Side-chain changes in a minibinder against a PLAT domain-containing protein

The target is a PLAT domain-containing protein: MAAYIMQMHENILQTHIPIRYIDVEIAYVGEGEGTDVYIGAAGNRGEVYRYLFYVSGGPKAAGNHQVVHHLDVSSEVYDLKIVSNSSTPNHLVIRIYCRSGAGELIGVLSEHQMLKLAN

The starting minibinder is: NREATKEQILEVVSEFFQALREYDTGNISPDFQIIPGDGGLYRDAEAVRRTIAEAEALIRYIRENL

The two are predicted to dock like this:
Amino acid sequence: MAAYIMQMHENILQTHIPIRYIDVEIAYVGEGEGTDVYIGAAGNRGEVYRYLFYVSGGPKAAGNHQVVHHLDVSSEVYDLKIVSNSSTPNHLVIRIYCRSGAGELIGVLSEHQMLKLAN
Amino acid sequence: NREATKEQILEVVSEFFQALREYDTGNISPDFQIIPGDGGLYRDAEAVRRTIAEAEALIRYIRENL
């Protein structure tokens, strides 16, 4: 079981450009068949978005990653939560591509900027 | 790694468990998206029910031992 949380606030990238959208990329790098992944995003104005998917393992798993595209995070604060149920230690690679309202990439965050609650 | 509280761990794992149960019962809320895998399904029903049982056991373990 791996669990990650991050509070996304307007200054998390230390820029003056507001984050409007994110793409959340999850890669499974563990051993075994794969993992279930849950993503929860909750905004401070009551917005809630939840995603559930499976990421396969394999020797050259072309399907070993999934991307949640164009998640709207335009509120001032969002809590982002990511859970996976593999028993393999350190089985997730997380990339959060932060984009402006025009879709321009303004920063990238990873699991290293998240609070890891388990494995 | 920063240390997490028991309550933070329970919250996040419980959200996962609730999402699995919503999928299994077909009671999908508008804010919930299932991303299809191969064949257009997230997973087969037996795999989902097994995963729910594992999540329940983990929640119980956390409550009793952490």

All structures and binding effects described here come from computed predictions rather than measurements.

The first round is Y42K. The binder's Tyr42 sits in a loop, where it hydrogen-bonds to the target's Asp36 and rests against Leu52, Phe53 and Tyr54. Swapped into the starting design, Y42K severely impairs predicted binding, so the start remains the working design. Lys42 finds no lasting partner, and the binder's Phe16 and Ile34 lose contact with target Leu52. A flexible lysine probably cannot replace the broad ring, even with an acidic residue on offer.

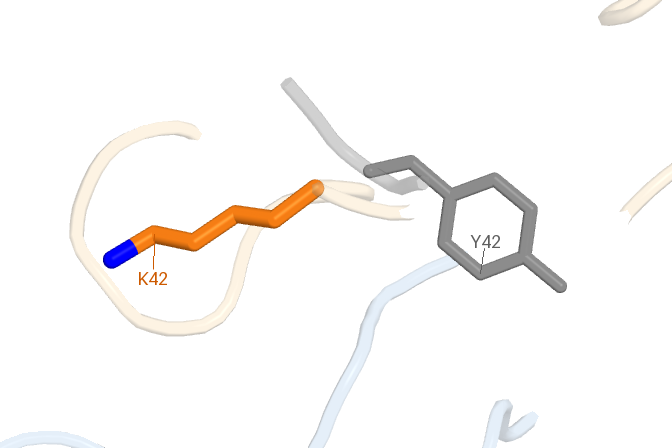
Y42K, with the old binder laid onto the new pose, the old side chain gray and the new one orange; target residues, blue in close-ups, are too distant to be drawn here. In every panel, a dashed line is a polar contact in that particular model; only those that persist from model to model count as bonds in the text.

Round two is Q33M, in the binder's strand. Gln33 forms backbone hydrogen bonds with the target's Arg50 and Leu52 and leans on Tyr51. For the Q33M variant, the interface is predicted to bind about as well, and glutamine stays. Methionine keeps the same contacts, as one might expect where strands pair through their backbones.

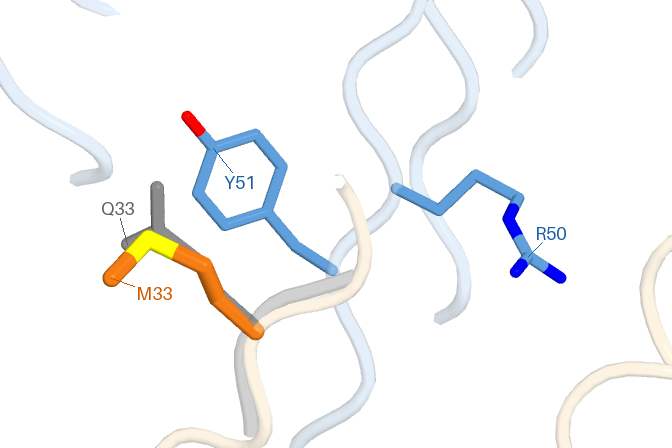
Q33M beside target Arg50 and Tyr51.

Round three, Q33Y, puts a ring at the same position next to target Tyr51. What it produces is essentially unaltered predicted binding, and it is not kept. The backbone pairing and the Tyr51 contact persist, and the larger side chain picks up no new partner.

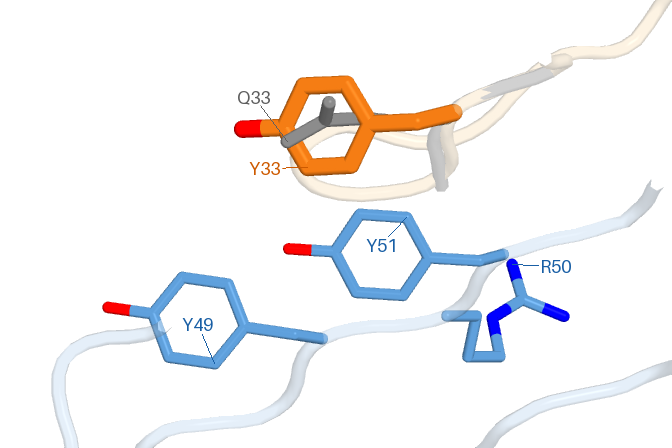
Q33Y with target Tyr49, Arg50 and Tyr51.

Round four is D31A. The binder's loop residue Asp31 touches target Val48 and holds Arg50 through both a salt bridge and a backbone hydrogen bond. Given D31A, the binder is expected to bind much as before, so Asp31 remains. Alanine gives up the salt bridge and Val48, and binder Ser29 loses its hydrogen bond to Arg50. The backbone bond survives, suggesting that the side-chain interactions here are dispensable.

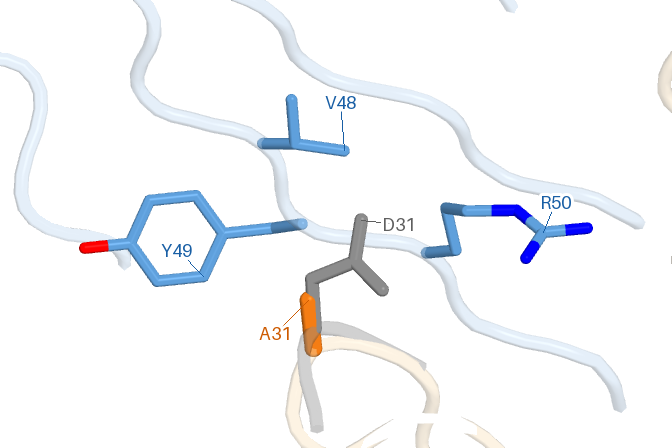
D31A with target Val48, Tyr49 and Arg50.

Round five tries I9S in the binder's first helix, where Ile9 only grazes target Leu117. Swapped into the working design, it boosts predicted binding and is carried forward. Ser9 is just as marginal a contact, and the changes appear elsewhere. The binder's Asn1 now hydrogen-bonds to the backbone of target Glu111 and Met114 and lies against Lys116. Meanwhile, binder Ala4 and Val12 leave target Leu117, and binder Phe16 leaves target Leu52. Removing the bulky isoleucine may let the binder's N-terminus settle differently.

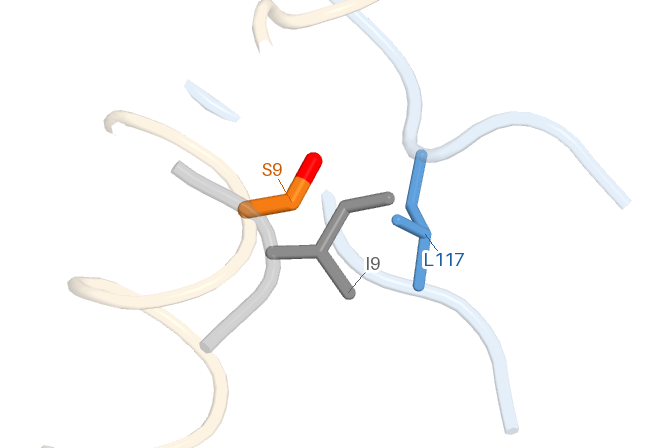
I9S near target Leu117.

Round six is L20Y, further along that helix, where Leu20 meets target Leu52. For this variant, the modelled interface binds far worse, and leucine is retained. Tyr20 still touches Leu52 and adds a hydrogen bond to target Asp36, but the binder's Tyr42 loses its own bond to Asp36. The longer side chain may be intruding on an arrangement that already works, so that a new hydrogen bond comes at a net cost.

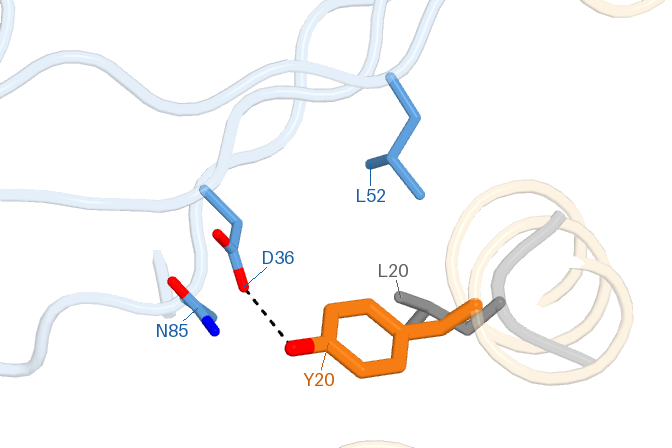
L20Y among target Asp36, Leu52 and Asn85.

Round seven, Q33K, returns to the strand glutamine that lies against target Tyr51. The result is practically unchanged predicted binding, and the working design stays as it is. Lysine preserves that contact and the backbone bonds, while its positive charge finds no salt bridge.

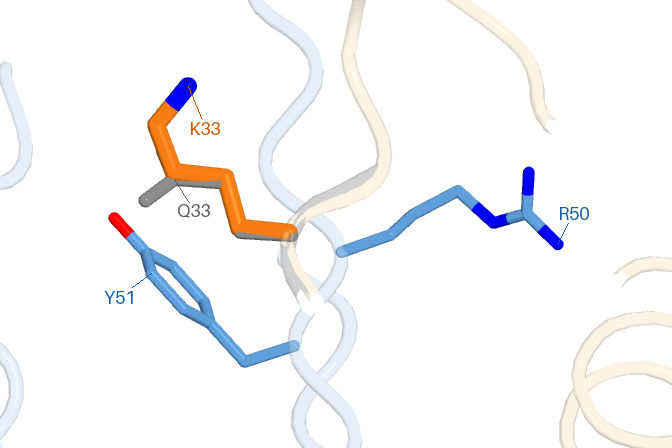
Q33K beside target Arg50 and Tyr51.

Round eight is E15D. From the first helix, Glu15 rests on target Tyr38, hydrogen-bonds to it, and forms a salt bridge with Lys81. With E15D, the binder is expected to bind about equally well, and Glu15 stays. The shorter aspartate loses the hydrogen bond but keeps the ring contact and the salt bridge, so that bond seems to contribute little.

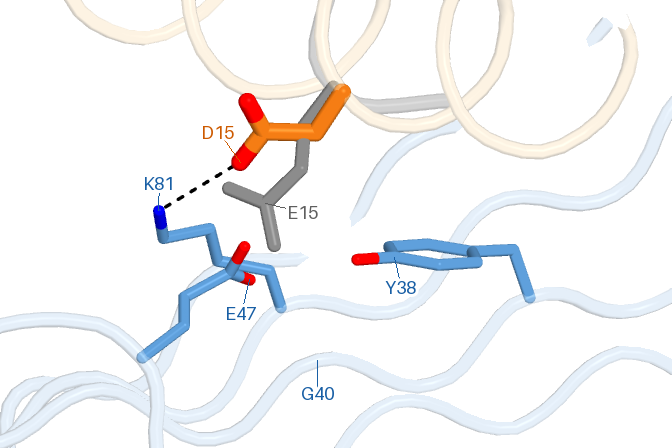
E15D with target Tyr38, Gly40, Glu47 and Lys81.

Round nine is Q8E, at a first-helix glutamine that sits against target Ile5. Introduced into the working design, it impairs predicted binding and is dropped. Glu8 only skims the target's Ile5, Leu115 and Leu117. Although binder Ala4 and Val12 gain nonpolar contacts, Ala4 loses its backbone bond to target Lys116, and binder Glu3 leaves target Ala118. A charge is probably unwelcome beside this hydrophobic patch and may unsettle the neighboring N-terminus.

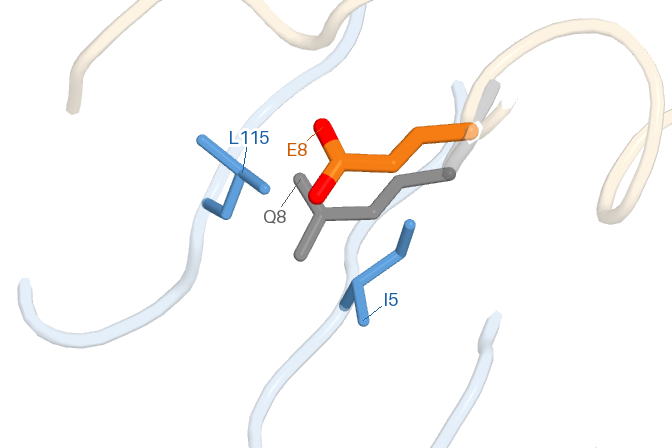
Q8E near target Ile5 and Leu115.

Round ten is F32L, in the strand, where Phe32 contacts target Arg50, Tyr51 and Leu52. For the F32L variant, the interface is predicted to bind better, and the mutation joins I9S in the working design. Leu32 keeps Arg50 and Tyr51 but no longer reaches Leu52, which the binder's Phe16 now regains. Binder Asp31 also recovers its salt bridge to Arg50, while binder Glu11 stops resting on target Lys81. The smaller side chain may give its neighbors room to fit more closely.

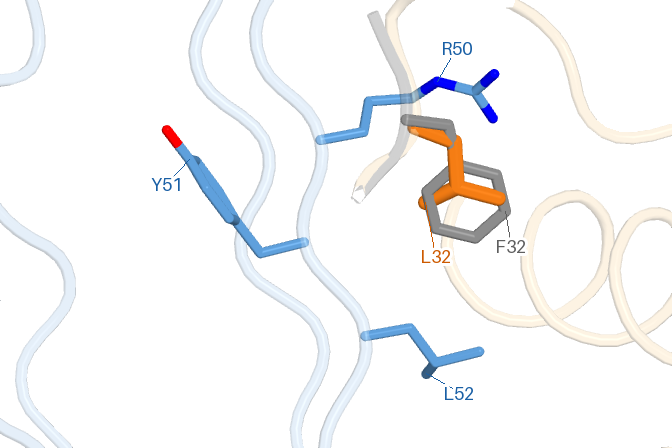
F32L against target Arg50, Tyr51 and Leu52.

Round eleven, N1Q, lengthens the binder's first residue, which bonds to the backbone of target Glu111 and Met114 and touches Lys116. What it produces is much the same computed binding, so Asn1 stays. Glutamine offers the same amide group and reproduces all of these contacts.

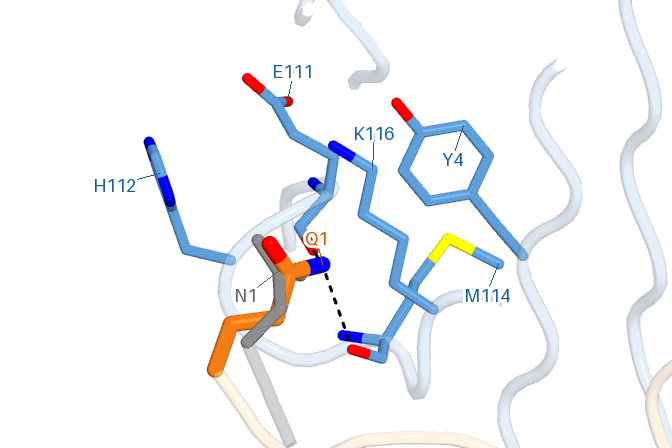
N1Q with target Tyr4, Glu111, His112, Met114 and Lys116.

Round twelve, Q33E, places an acid where Gln33 meets target Tyr51. Given this mutation, the binder is predicted to bind no differently to speak of, and it is not adopted. Local contacts hold, though binder Ile62 slips off target Leu117. Position 33 appears to accept either charge.

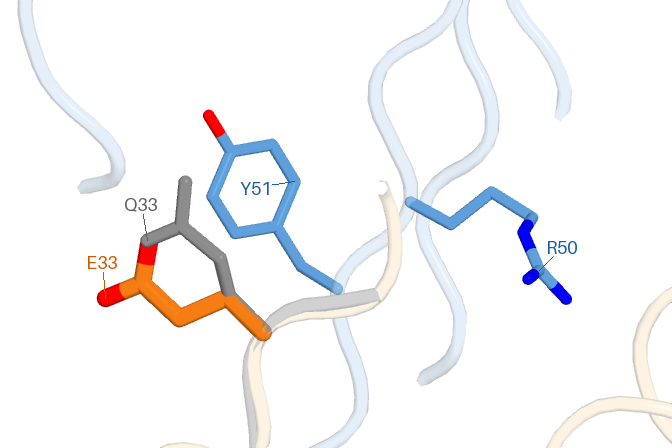
Q33E beside target Arg50 and Tyr51.

Round thirteen is N1E+V12F. Asn1 holds the target backbone at Glu111 and Met114, while Val12, in the first helix, nestles against target Ile5, Lys81 and Val83. Swapped in together, the mutations weaken predicted binding, and neither is kept. Glu1 trades its hydrogen bonds for a salt bridge with target Lys116, and Phe12 additionally reaches target Ala3 and Leu117. Binder Ala4 loses its backbone bond to Lys116, and binder Thr51 parts from target Asn85. The ring may wedge the surfaces apart, but either mutation could be responsible.

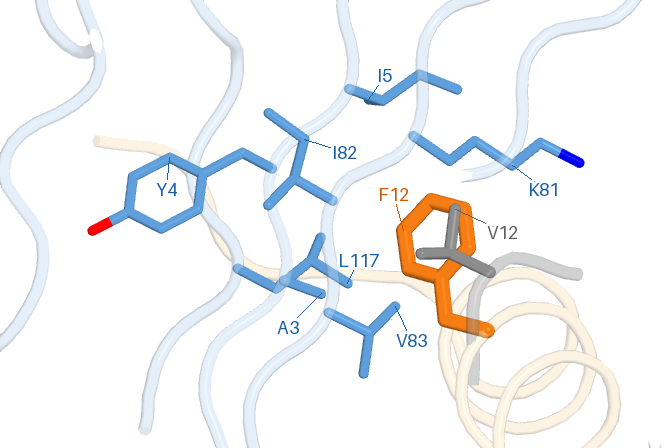
V12F amid target residues including Ala3, Ile5, Lys81, Val83 and Leu117.

Round fourteen is R2N+A4F, in the binder's N-terminal loop. Both Arg2 and Ala4 make backbone hydrogen bonds with target Lys116. For this variant, the modelled interface binds worse, and the pair is set aside. Asn2 touches target Leu115, and Phe4 spreads across target Ala3 to Ile5 and Leu115 to Leu117. The backbone bonds to Lys116 are gone, however, as are binder Thr51's hydrogen bonds to target Asp36 and Asn85. The added packing apparently fails to repay those losses, though the mutations cannot be judged separately.

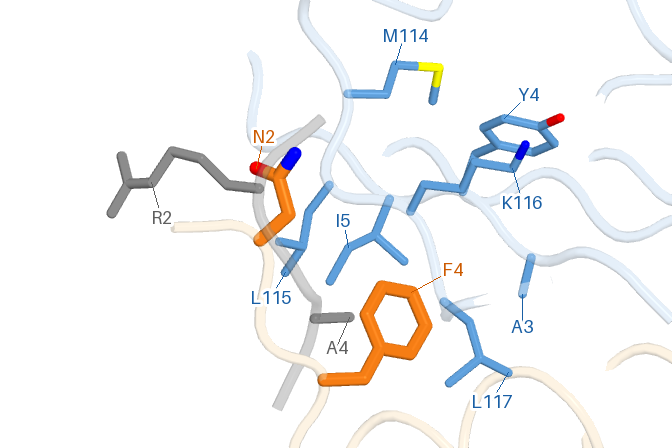
R2N+A4F with target Ala3 to Ile5 and Met114 to Leu117.

Round fifteen is Q33V+R43Y. Gln33 pairs with the target strand, and the binder's loop residue Arg43 forms a salt bridge with target Asp36 and lies against Tyr54. What the pair produces is far weaker predicted binding, so it is discarded. Val33 keeps the usual contacts. Tyr43 touches target Asp36 and Leu52 but gives up the salt bridge and Tyr54, and binder Asp31 loses its backbone bond to target Arg50. Given the tolerance of position 33, R43Y is the likelier cause, although valine has not been tested there alone.

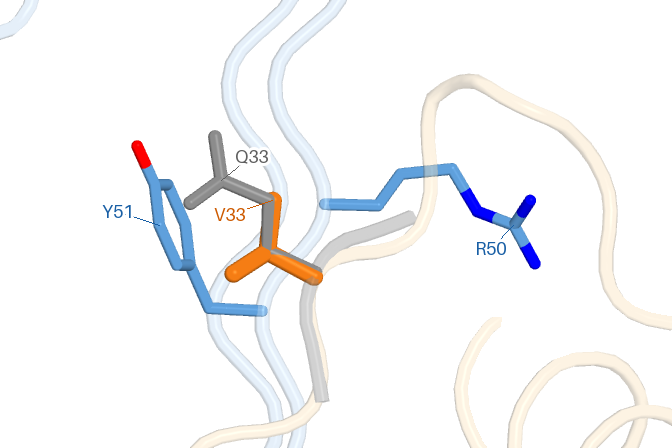
Q33V beside target Arg50 and Tyr51.

Round sixteen is E3N+Q18A. Glu3, in the N-terminal loop, touches target Ala118, and Gln18, in the first helix, just brushes target Arg50. With both mutations, the binder is expected to bind about the same, and neither is carried forward. Asn3 still meets Ala118, while Ala18 has no persistent contact. Neither original side chain seems essential.

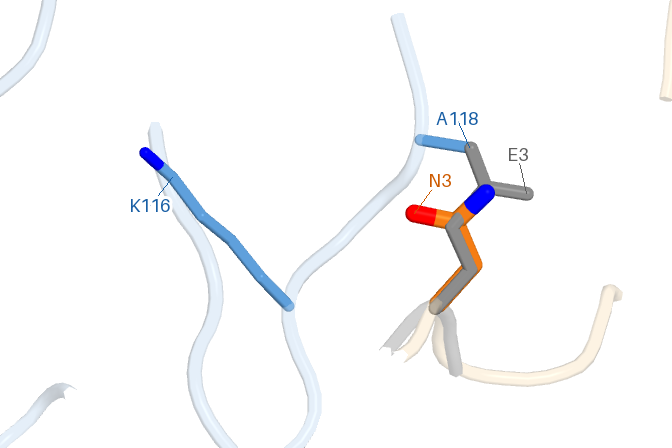
E3N near target Lys116 and Ala118.

Round seventeen is V12A+Y61W. Val12 contacts target Ile5, Lys81 and Val83, whereas Tyr61, in the second helix, has no stable hold on the target. Swapped into the working design, the pair boosts predicted binding, and both are kept. Ala12 retains Ile5 and Lys81, and Trp61 reaches target Asn119. Binder Glu11 returns to Lys81, and binder Leu58 gains target Leu117. A smaller residue may let one helix sit closer while a larger one extends the other's reach, but the credit cannot be divided.

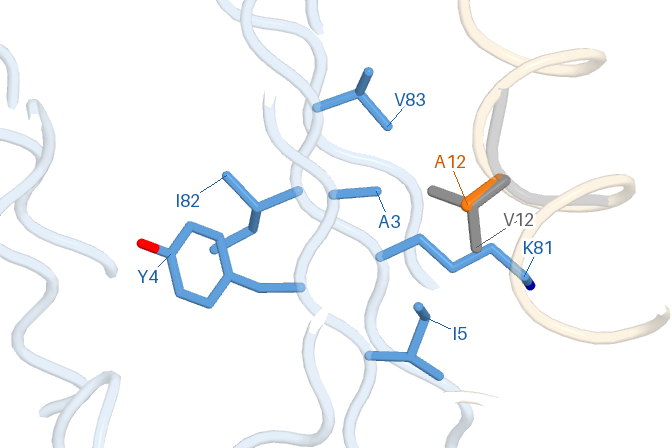
V12A amid target residues including Ile5, Lys81 and Val83.

Round eighteen is L66F, at the binder's C-terminus, where Leu66 makes only glancing contact with target Leu117 and Ala118. For this variant, the interface is computed to bind about as well, and leucine stays. Phe66 settles against Leu117 and binder Ala55 gains target Met1, but binder Trp61 loses target Asn119. The gains and the loss may simply cancel.

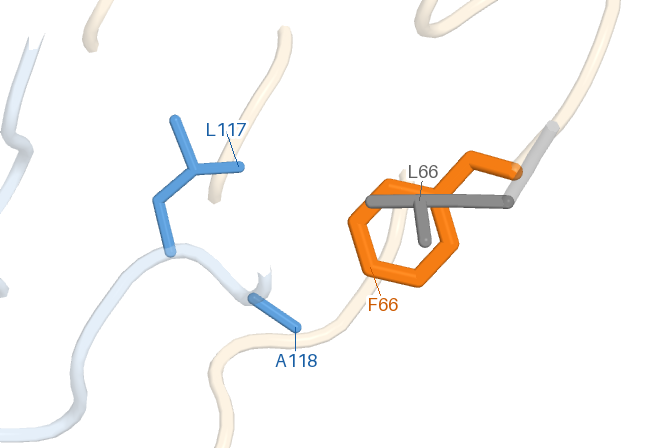
L66F near target Leu117 and Ala118.

Round nineteen is S29A+Q33K. The loop residue Ser29 is only just within reach of target Arg50, and Gln33 lies against target Tyr51. What the pair produces is effectively unaltered predicted binding, and it is not kept. Ala29 remains peripheral and Lys33 preserves the strand pairing. Binder Asp31 loses target Val48, apparently at little cost.

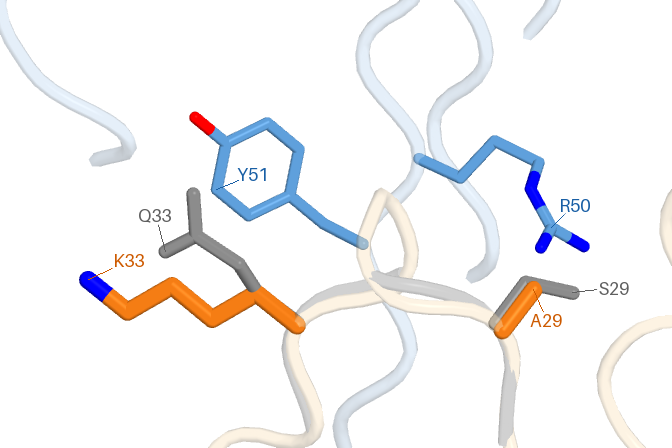
S29A+Q33K with target Arg50 and Tyr51.

The best design of the series carries I9S+V12A+F32L+Y61W. Its interface is modelled with confidence, and it is predicted to bind far better than the start.

Its sequence is: NREATKEQSLEAVSEFFQALREYDTGNISPDLQIIPGDGGLYRDAEAVRRTIAEAEALIRWIRENL

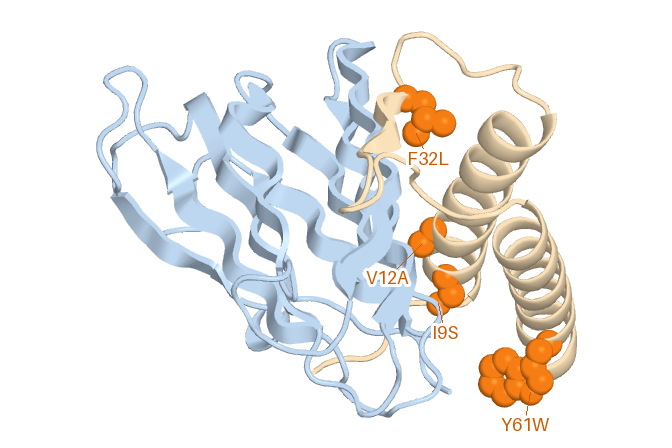
The whole final complex, with the target pale blue, the binder pale orange and the side chains that differ from the start as orange spheres.

Against this target, the predictions favor a binder strand, Leu32 to Ile35, paired backbone to backbone with the target at Arg50 and Leu52. Position 33 accepts nonpolar, aromatic and charged side chains, while position 32 does better with leucine than phenylalanine. The region around target Asp36, Leu52 and Tyr54 looks much less forgiving. There the favored binder residues are Tyr42, with its ring and hydroxyl, the nonpolar Leu20, and probably the positively charged Arg43. Binder Phe16 and Thr51 also contact this region, though neither is varied, and either acid serves at position 15 opposite target Lys81.

Near the target's Ile5 and C-terminal tail, the predictions favor a small serine at binder position 9, a neutral glutamine at 8, and the combination of a small Ala12 with a large Trp61. They also favor an N-terminal loop that keeps its hydrogen bonds to the target backbone, with either amide side chain at position 1. They argue against lysine at 42, tyrosine at 20 and an acid at 8. On the less direct evidence of paired mutations, they also discourage new aromatic rings at 4, 12 and 43, where fresh contacts come with the loss of existing hydrogen bonds or a salt bridge.